# Fitting a nanobody to a DUF2442 domain

The surface this nanobody covers, on a DUF2442 domain-containing protein from Leptolyngbyaceae, is made mostly of β-strands, with neighboring helical turns and loops. It mixes exposed hydrophobic side chains with charged ones, most of them acidic.

Target sequence: MKLNEAVAVRYRRETKAVVVSFADGSQSSWPVRLLEMTKRTDDGYVAIAPNDDELSAVELFGSDAIVWDELGQIFRIEDLQNHIYGRKAWMESLSASVVS

Starting nanobody: DVQLQESGGGSVQAGGSLTLSCTASGLDLKYRVVGWYRQAPGKERELIATILIKGSTDYKDSVQGRFIITRDNTGDNTKSTVTLQMNRLKPEDTAVYYCNTKRKGSTVYTWGQGTRVTVSS

Predicted structure:
């Protein structure tokens, strides 16, 4: 929706969450621990645990994605709003943790 | 003044391929996050492929495995080109395709005029 376009993003150290602000004045927040953070290697992807300084560098790309360029991470806001935080295996691991 | 130019659009039958190109004047795409968007008739513009400065790529599920975004930083040339290789095209891929970028740390975004892709069944 045009009225609900993302207009800003920031990382909050206090909650360890990324916060997206929308044009209608609303906000959405996602704890970074939900997000599949990896880096590419010659043999595939390896999990990373970025520190607060690295996480604070998050920026918007358009009104559609948040990007950590130095970490090589991108998350579509539409996916985040639909509770999609990573690939299938990651999502399954999140469900198992919450249940147990 | 910064301008992006998309090219490579056209008409193709389902199953076909097209290669879209994005070039810029007034900036070098080598040092930027570049995205490809599309807007089908009556739909909102959607981000379908992104290439980050260090070369990481991301795709919307609807195009994953069929579309490939690349950046060509050839030699001493002063301009980089970002391309979108579109394979196994389907009628639902019919849209105007746009590239987009911004300078790191800026809130100013640059859009091109778009290139039309029509996929007939």

The target's strands present hydrophobic Phe61, Val67 and Ile74 alongside charged Glu59, Asp64 and Arg76, while its helices add Asp69, Glu70 and Glu78. Numbering is sequential along each chain, with no antibody scheme, and residues belong to the binder unless marked as the target's.

Each round alters the template, meaning the best design so far. All structures and effects on binding are a prediction model's plausible guesses, not measurements.

## Round 1

Val33 in CDR1 rests against target Phe61. What does Val33Ile do?

Prediction: It is computed to be neutral, and the template stays. The longer side chain also reaches target Val67 and Asp69, without evident benefit.

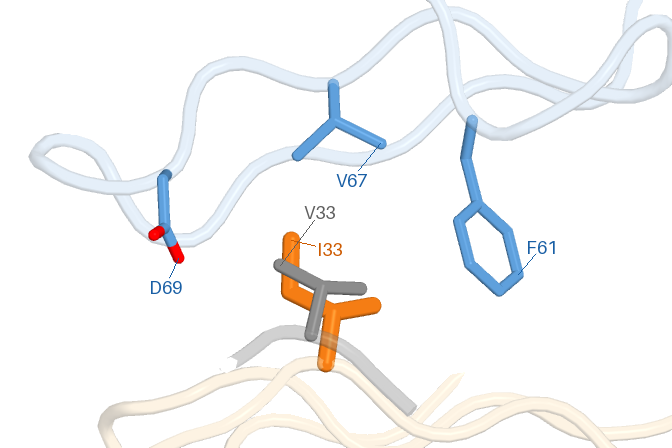
Val33Ile with target Phe61, Val67 and Asp69; old side chains are gray, new ones orange and target residues blue. These views use one predicted model apiece and draw its polar contacts as dashes; the text follows the consensus of the predictions, so the two can differ.

## Round 2

Leu52 in CDR2 contacts target Val67, Gly72 and Ile74. In CDR3, Thr101 grazes target Phe61, Lys104 grazes target Glu59, and Tyr109 has no lasting contact. How do Leu52Thr, Thr101Ile, Lys104Arg and Tyr109Phe fare together?

Prediction: The variant underperforms badly in silico and cannot be placed reliably on the target. Shortening Leu52 may sacrifice hydrophobic packing, but no substitution is isolated.

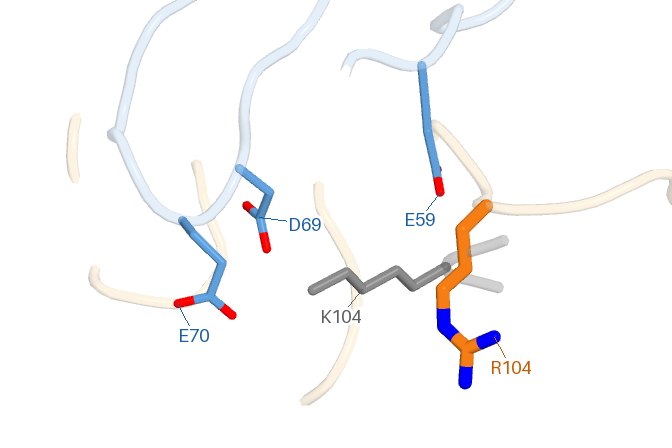
Lys104Arg, overlaid on the template's pose, with target Glu59, Asp69 and Glu70.

## Round 3

Gly35 in CDR1 only brushes target Phe61. What follows from Gly35Arg?

Prediction: It is predicted to be very harmful, leaving no dependable binding pose. Arginine probably cannot fit where glycine leaves room for the target's ring.

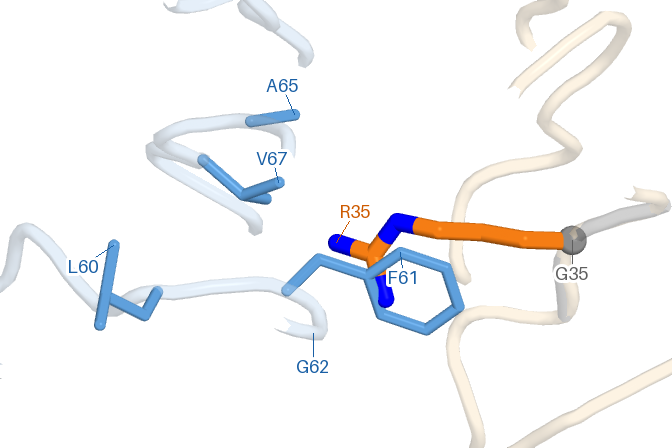
Gly35Arg, overlaid on the template's pose, with target Leu60, Phe61, Gly62, Ala65 and Val67.

## Round 4

In CDR2, Thr50 touches target Ile74 and Ile53 touches target Asp69. Lys102 in CDR3 forms a salt bridge with target Glu59 and lies against target Phe61, while Tyr109 lacks a steady partner. What about Thr50Trp, Ile53Tyr, Lys102Gly and Tyr109Leu?

Prediction: The set is computed to be strongly unfavorable, and no convincing complex forms. Added bulk in CDR2 and removal of the lysine are both plausible causes.

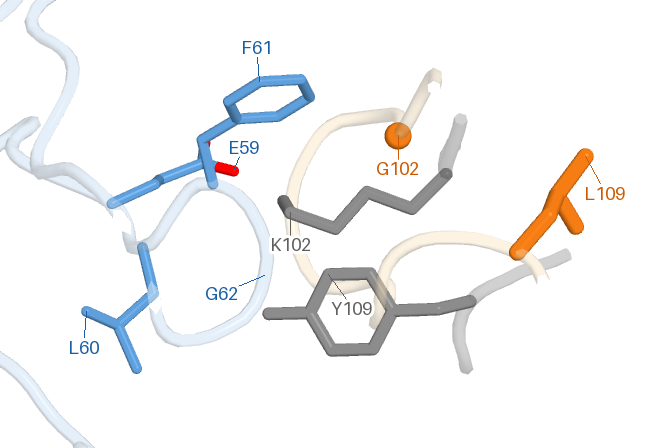
Lys102Gly and Tyr109Leu with target Glu59, Leu60, Phe61 and Gly62.

## Round 5

Gly35 skims target Phe61, and Tyr109 remains unengaged. In CDR2, Ser56 meets target Gly72, and Tyr59 makes a backbone hydrogen bond to target Arg76. What do Gly35Asn, Ser56Ala, Tyr59Phe and Tyr109Phe do?

Prediction: They are predicted to diminish binding. Phe109 reaches target Phe61, but framework residues Tyr37 and Leu47 lose it, which may be a poor exchange. The backbone bond to target Arg76 shifts from position 59 to Leu47.

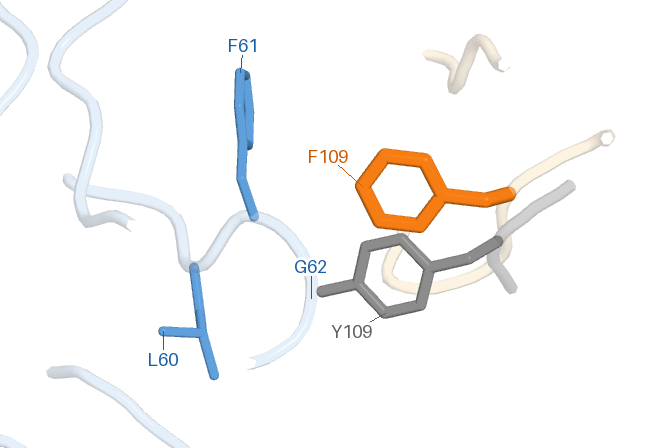
Tyr109Phe with target Leu60, Phe61 and Gly62.

## Round 6

Ser56 sits against target Gly72. How does Ser56Ala fare alone?

Prediction: It is predicted to boost binding and enters the template. Alanine keeps the contact, perhaps suiting it because there is no hydroxyl to desolvate. Leu47 replaces Tyr59 in backbone bonding to target Arg76, which framework Lys60 now touches despite their like charges. The loss in round 5 therefore seems to involve the other substitutions.

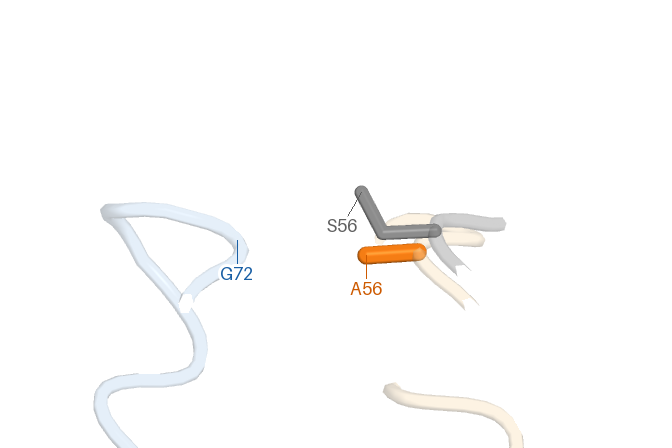
Ser56Ala with target Gly72.

## Round 7

Asp58 in CDR2 touches target Ile74 and Arg76, forming a salt bridge with the latter. What is the effect of Asp58Ile?

Prediction: The variant is predicted to bind much more weakly. Isoleucine contacts target Ile74, Phe75 and Arg76, but the salt bridge goes, as do Leu47's bond to target Arg76 and Tyr37's contact with target Phe61. A branched hydrophobic group here may disturb the neighboring framework's fit.

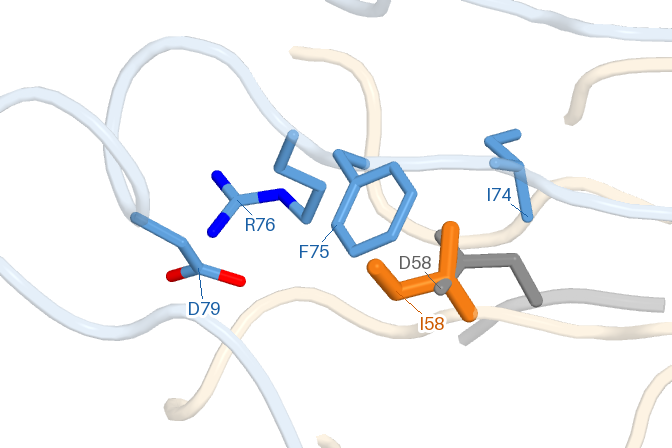
Asp58Ile with target Ile74, Phe75, Arg76 and Asp79.

## Round 8

Leu52 now lies along target Gly72, Gln73 and Ile74. What happens with Leu52Arg?

Prediction: It is computed to be highly unfavorable, with no trustworthy pose. A long, charged side chain probably suits this largely nonpolar spot poorly.

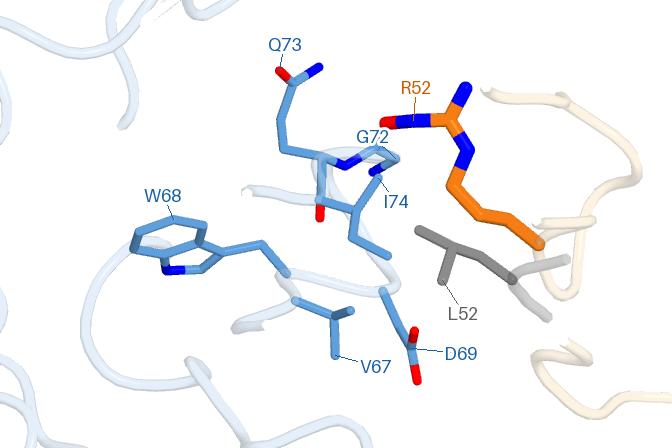
Leu52Arg with target Val67, Trp68, Asp69, Gly72, Gln73 and Ile74.

## Round 9

Leu52 covers target Gly72 through Ile74, Ile53 meets target Asp69, Ala56 meets target Gly72, and Asp58 engages target Ile74 and Arg76. What comes of Leu52Gln, Ile53Lys, Ala56Glu and Asp58Val?

Prediction: This CDR2 greatly underperforms in silico. Gln52 and Glu56 hydrogen-bond to target Gln73, and Lys53 pairs with target Glu70. However, Val58 loses target Arg76, and Tyr37 loses target Phe61, as it does with Ile58. The new polar contacts may not repay the cost of shedding water and altered packing.

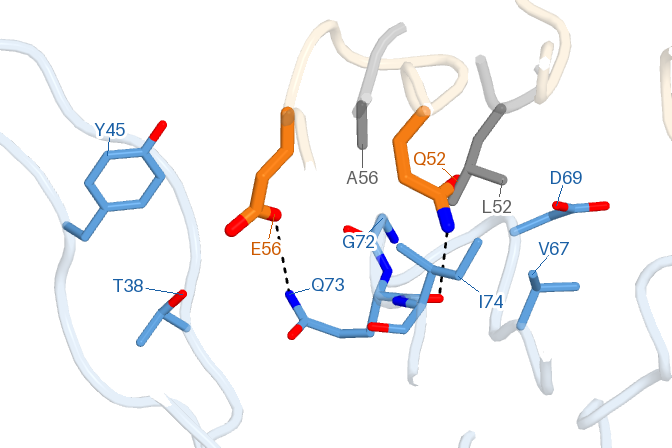
Leu52Gln and Ala56Glu with target residues including Tyr45, Gly72, Gln73 and Ile74.

## Round 10

Gly35 grazes target Phe61, Leu52 covers target Gly72 through Ile74, and Tyr59 brushes target Arg76. Tyr109 now touches target Phe61 and hydrogen-bonds to the backbone of target Leu60 and Gly62. What about Gly35Ser, Leu52Arg, Tyr59Met and Tyr109Trp?

Prediction: The combination is predicted to be very harmful, and its placement is uncertain. Leu52Arg alone does this in round 8, so the others cannot be judged.

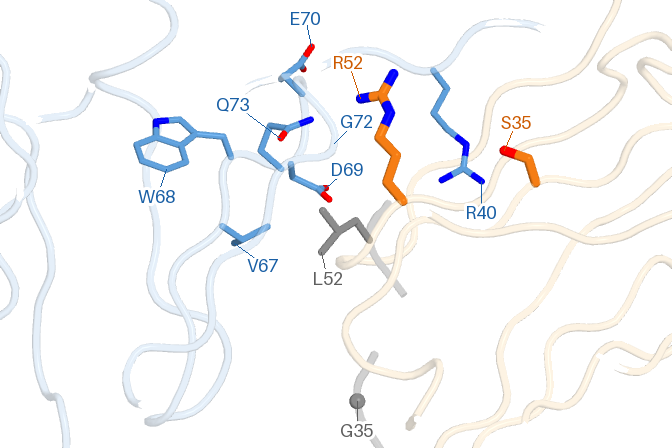
Leu52Arg and Gly35Ser with target residues including Val67, Asp69, Gly72 and Gln73.

## Round 11

Val33 still contacts target Phe61. What does Val33Ile do in the template carrying Ala56?

Prediction: It is predicted to be helpful and is carried forward. Ile33 stays on target Phe61, and Asn100 in CDR3 joins it, suggesting a snugger fit around the ring. The contrast with round 1 implies that context matters.

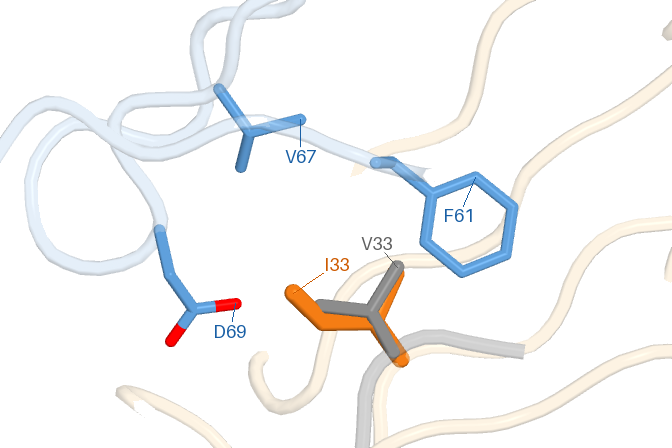
Val33Ile with target Phe61, Val67 and Asp69.

## Round 12

Asp58 touches target Ile74 and pairs with target Arg76. How does Asp58Ser compare?

Prediction: It is predicted to be harmless but no gain, so the template stands. Serine keeps target Ile74, while the salt bridge and Ile48's backbone bond to target Arg76 disappear. The bridge thus looks dispensable, pointing to isoleucine's shape or hydrophobicity as the trouble in round 7.

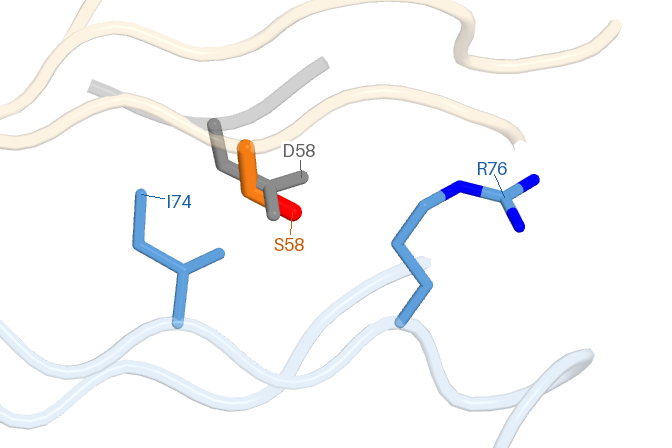
Asp58Ser with target Ile74 and Arg76.

## Round 13

Lys104 now forms a salt bridge with target Glu70. What does Lys104Ala do?

Prediction: It is predicted to diminish binding sharply. Alanine makes no stable contact, and backbone bonding to target Arg76 moves from Leu47 and Ile48 to Tyr59. In this template, losing the bridge may let the whole binder shift.

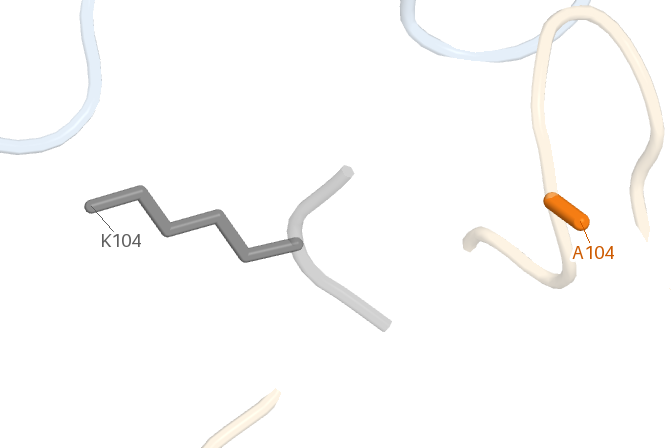
Lys104Ala, with the template overlaid on the variant's pose.

## Round 14

Tyr59 makes only glancing contact with target Arg76. What follows from Tyr59Ser?

Prediction: The change is computed to be neutral and is not kept. Ser59 makes a backbone hydrogen bond to target Arg76, and the aromatic ring appears to matter little.

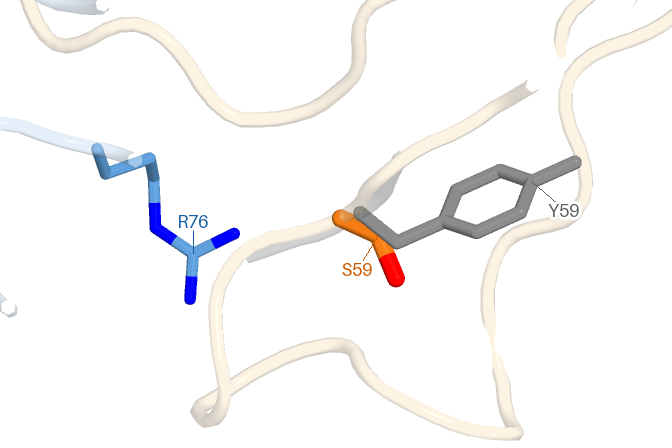
Tyr59Ser with target Arg76.

## Round 15

Asp58, Lys102 and Lys104 form salt bridges with target Arg76, Glu59 and Glu70, respectively. Gly105 in CDR3 makes a backbone hydrogen bond to target Glu59. How do Asp58Phe, Lys102Phe, Lys104Arg and Gly105Arg fare?

Prediction: The variant is predicted to bind far more weakly. Phe102 lies along target Glu59 through Phe61 and Arg104 touches target Glu59, but those salt bridges and the backbone bond vanish. Packing probably compensates poorly on this acidic edge, though blame cannot be assigned singly.

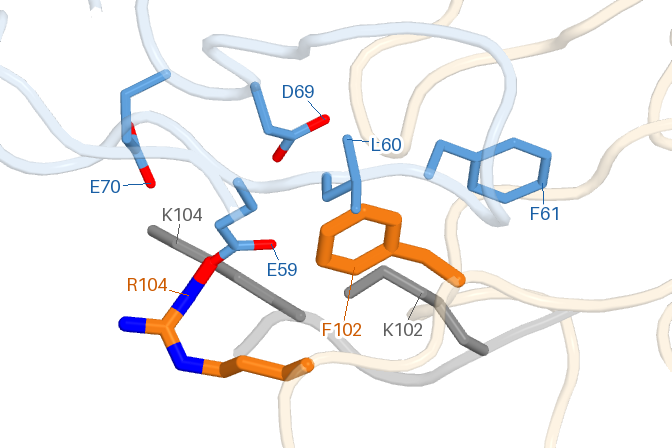
Lys102Phe and Lys104Arg with target Glu59, Leu60, Phe61, Asp69 and Glu70.

## Round 16

Gly105 bonds through its backbone to target Glu59. What is the effect of Gly105His?

Prediction: It is computed to be unfavorable. Histidine keeps that bond and adds another to target Glu59, so the contacts do not explain the loss. The loop may need glycine's flexibility.

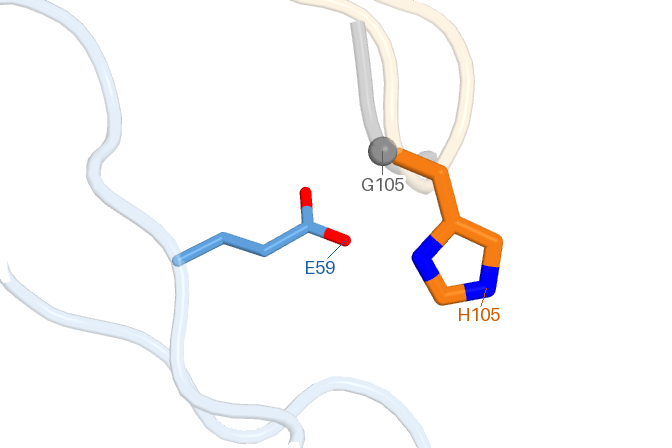
Gly105His with target Glu59.

## Round 17

Ile53 touches target Asp69 and bonds to it through the backbone, while Arg103 in CDR3 skims target Glu59. Asp58 pairs with target Arg76, and Lys104 with target Glu70. What comes of Ile53Thr, Asp58Ser, Arg103Lys and Lys104Ala?

Prediction: The variant outperforms the template in silico and replaces it. Both salt bridges go, but Thr53 adds a side-chain hydrogen bond to target Asp69, and Ala104 and Ile33 close in on that residue. Ser58 keeps target Ile74, and Lys103 stays peripheral. The fit around target Asp69 may explain why Lys104Ala is now tolerated, although no single substitution can be credited.

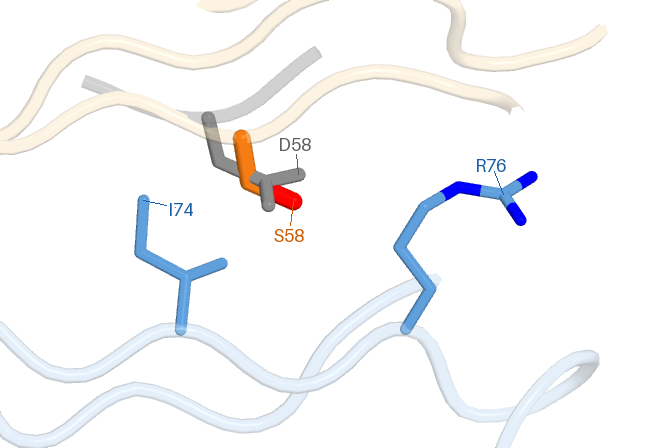
Asp58Ser with target Ile74 and Arg76.

## Round 18

Lys102 pairs with target Glu59 and rests on target Phe61. What does Lys102Gln do?

Prediction: It is predicted to be very harmful. Glutamine keeps target Phe61 and bonds to the backbone of target Leu60 and Gly62, but the salt bridge is lost. Asn100 and Tyr109 lose target Phe61, and Tyr109 loses its bond to target Gly62. Lysine's charge probably helps position CDR3.

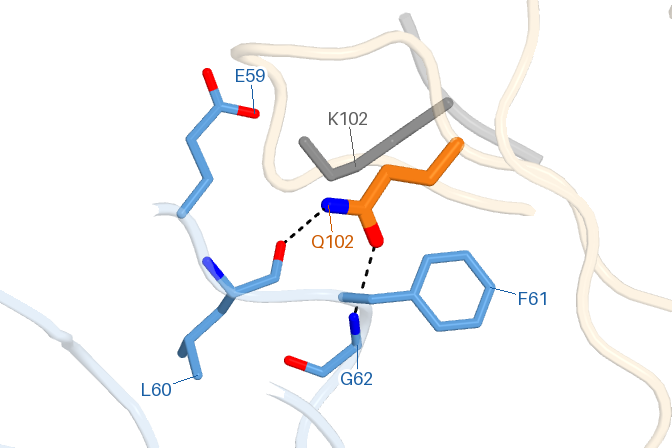
Lys102Gln with target Glu59, Leu60, Phe61 and Gly62.

## What this target wants

The best design comes from round 17 and carries Val33Ile, Ile53Thr, Ser56Ala, Asp58Ser, Arg103Lys and Lys104Ala. It is predicted to bind much more tightly than the start, with a confidently modelled interface.

Final nanobody: DVQLQESGGGSVQAGGSLTLSCTASGLDLKYRIVGWYRQAPGKERELIATILTKGATSYKDSVQGRFIITRDNTGDNTKSTVTLQMNRLKPEDTAVYYCNTKKAGSTVYTWGQGTRVTVSS

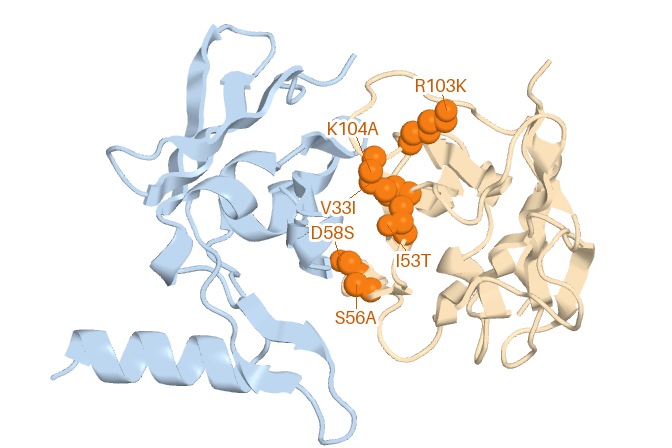
The final complex, with the target pale blue, the binder pale orange and side chains that differ from the start as orange spheres.

The predictions favor surrounding target Phe61 with Ile33, Tyr37, Leu47, Asn100, Lys102 and Tyr109, while Gly35 leaves room. Along target Gly72 and Ile74, they favor hydrophobic Leu52 and compact Ala56, supported by Thr50 and a small polar residue, serine or aspartate, at 58.

Among the acidic sites, target Glu59 is best served by positively charged Lys102 and the backbone of Gly105. Target Asp69 suits a hydrogen-bonding Thr53 with Ala104 nearby, an alanine favored only together with its round 17 companions. The best design also retains Tyr37's hydrogen bond to target Asp64 and Lys60's salt bridge to target Glu78.

The predictions disfavor arginine at 35 or 52, hydrophobic side chains at 58, uncharged residues at 102 and bulk at 105. Extra contacts seldom help in these models when they displace the existing packing around target Phe61.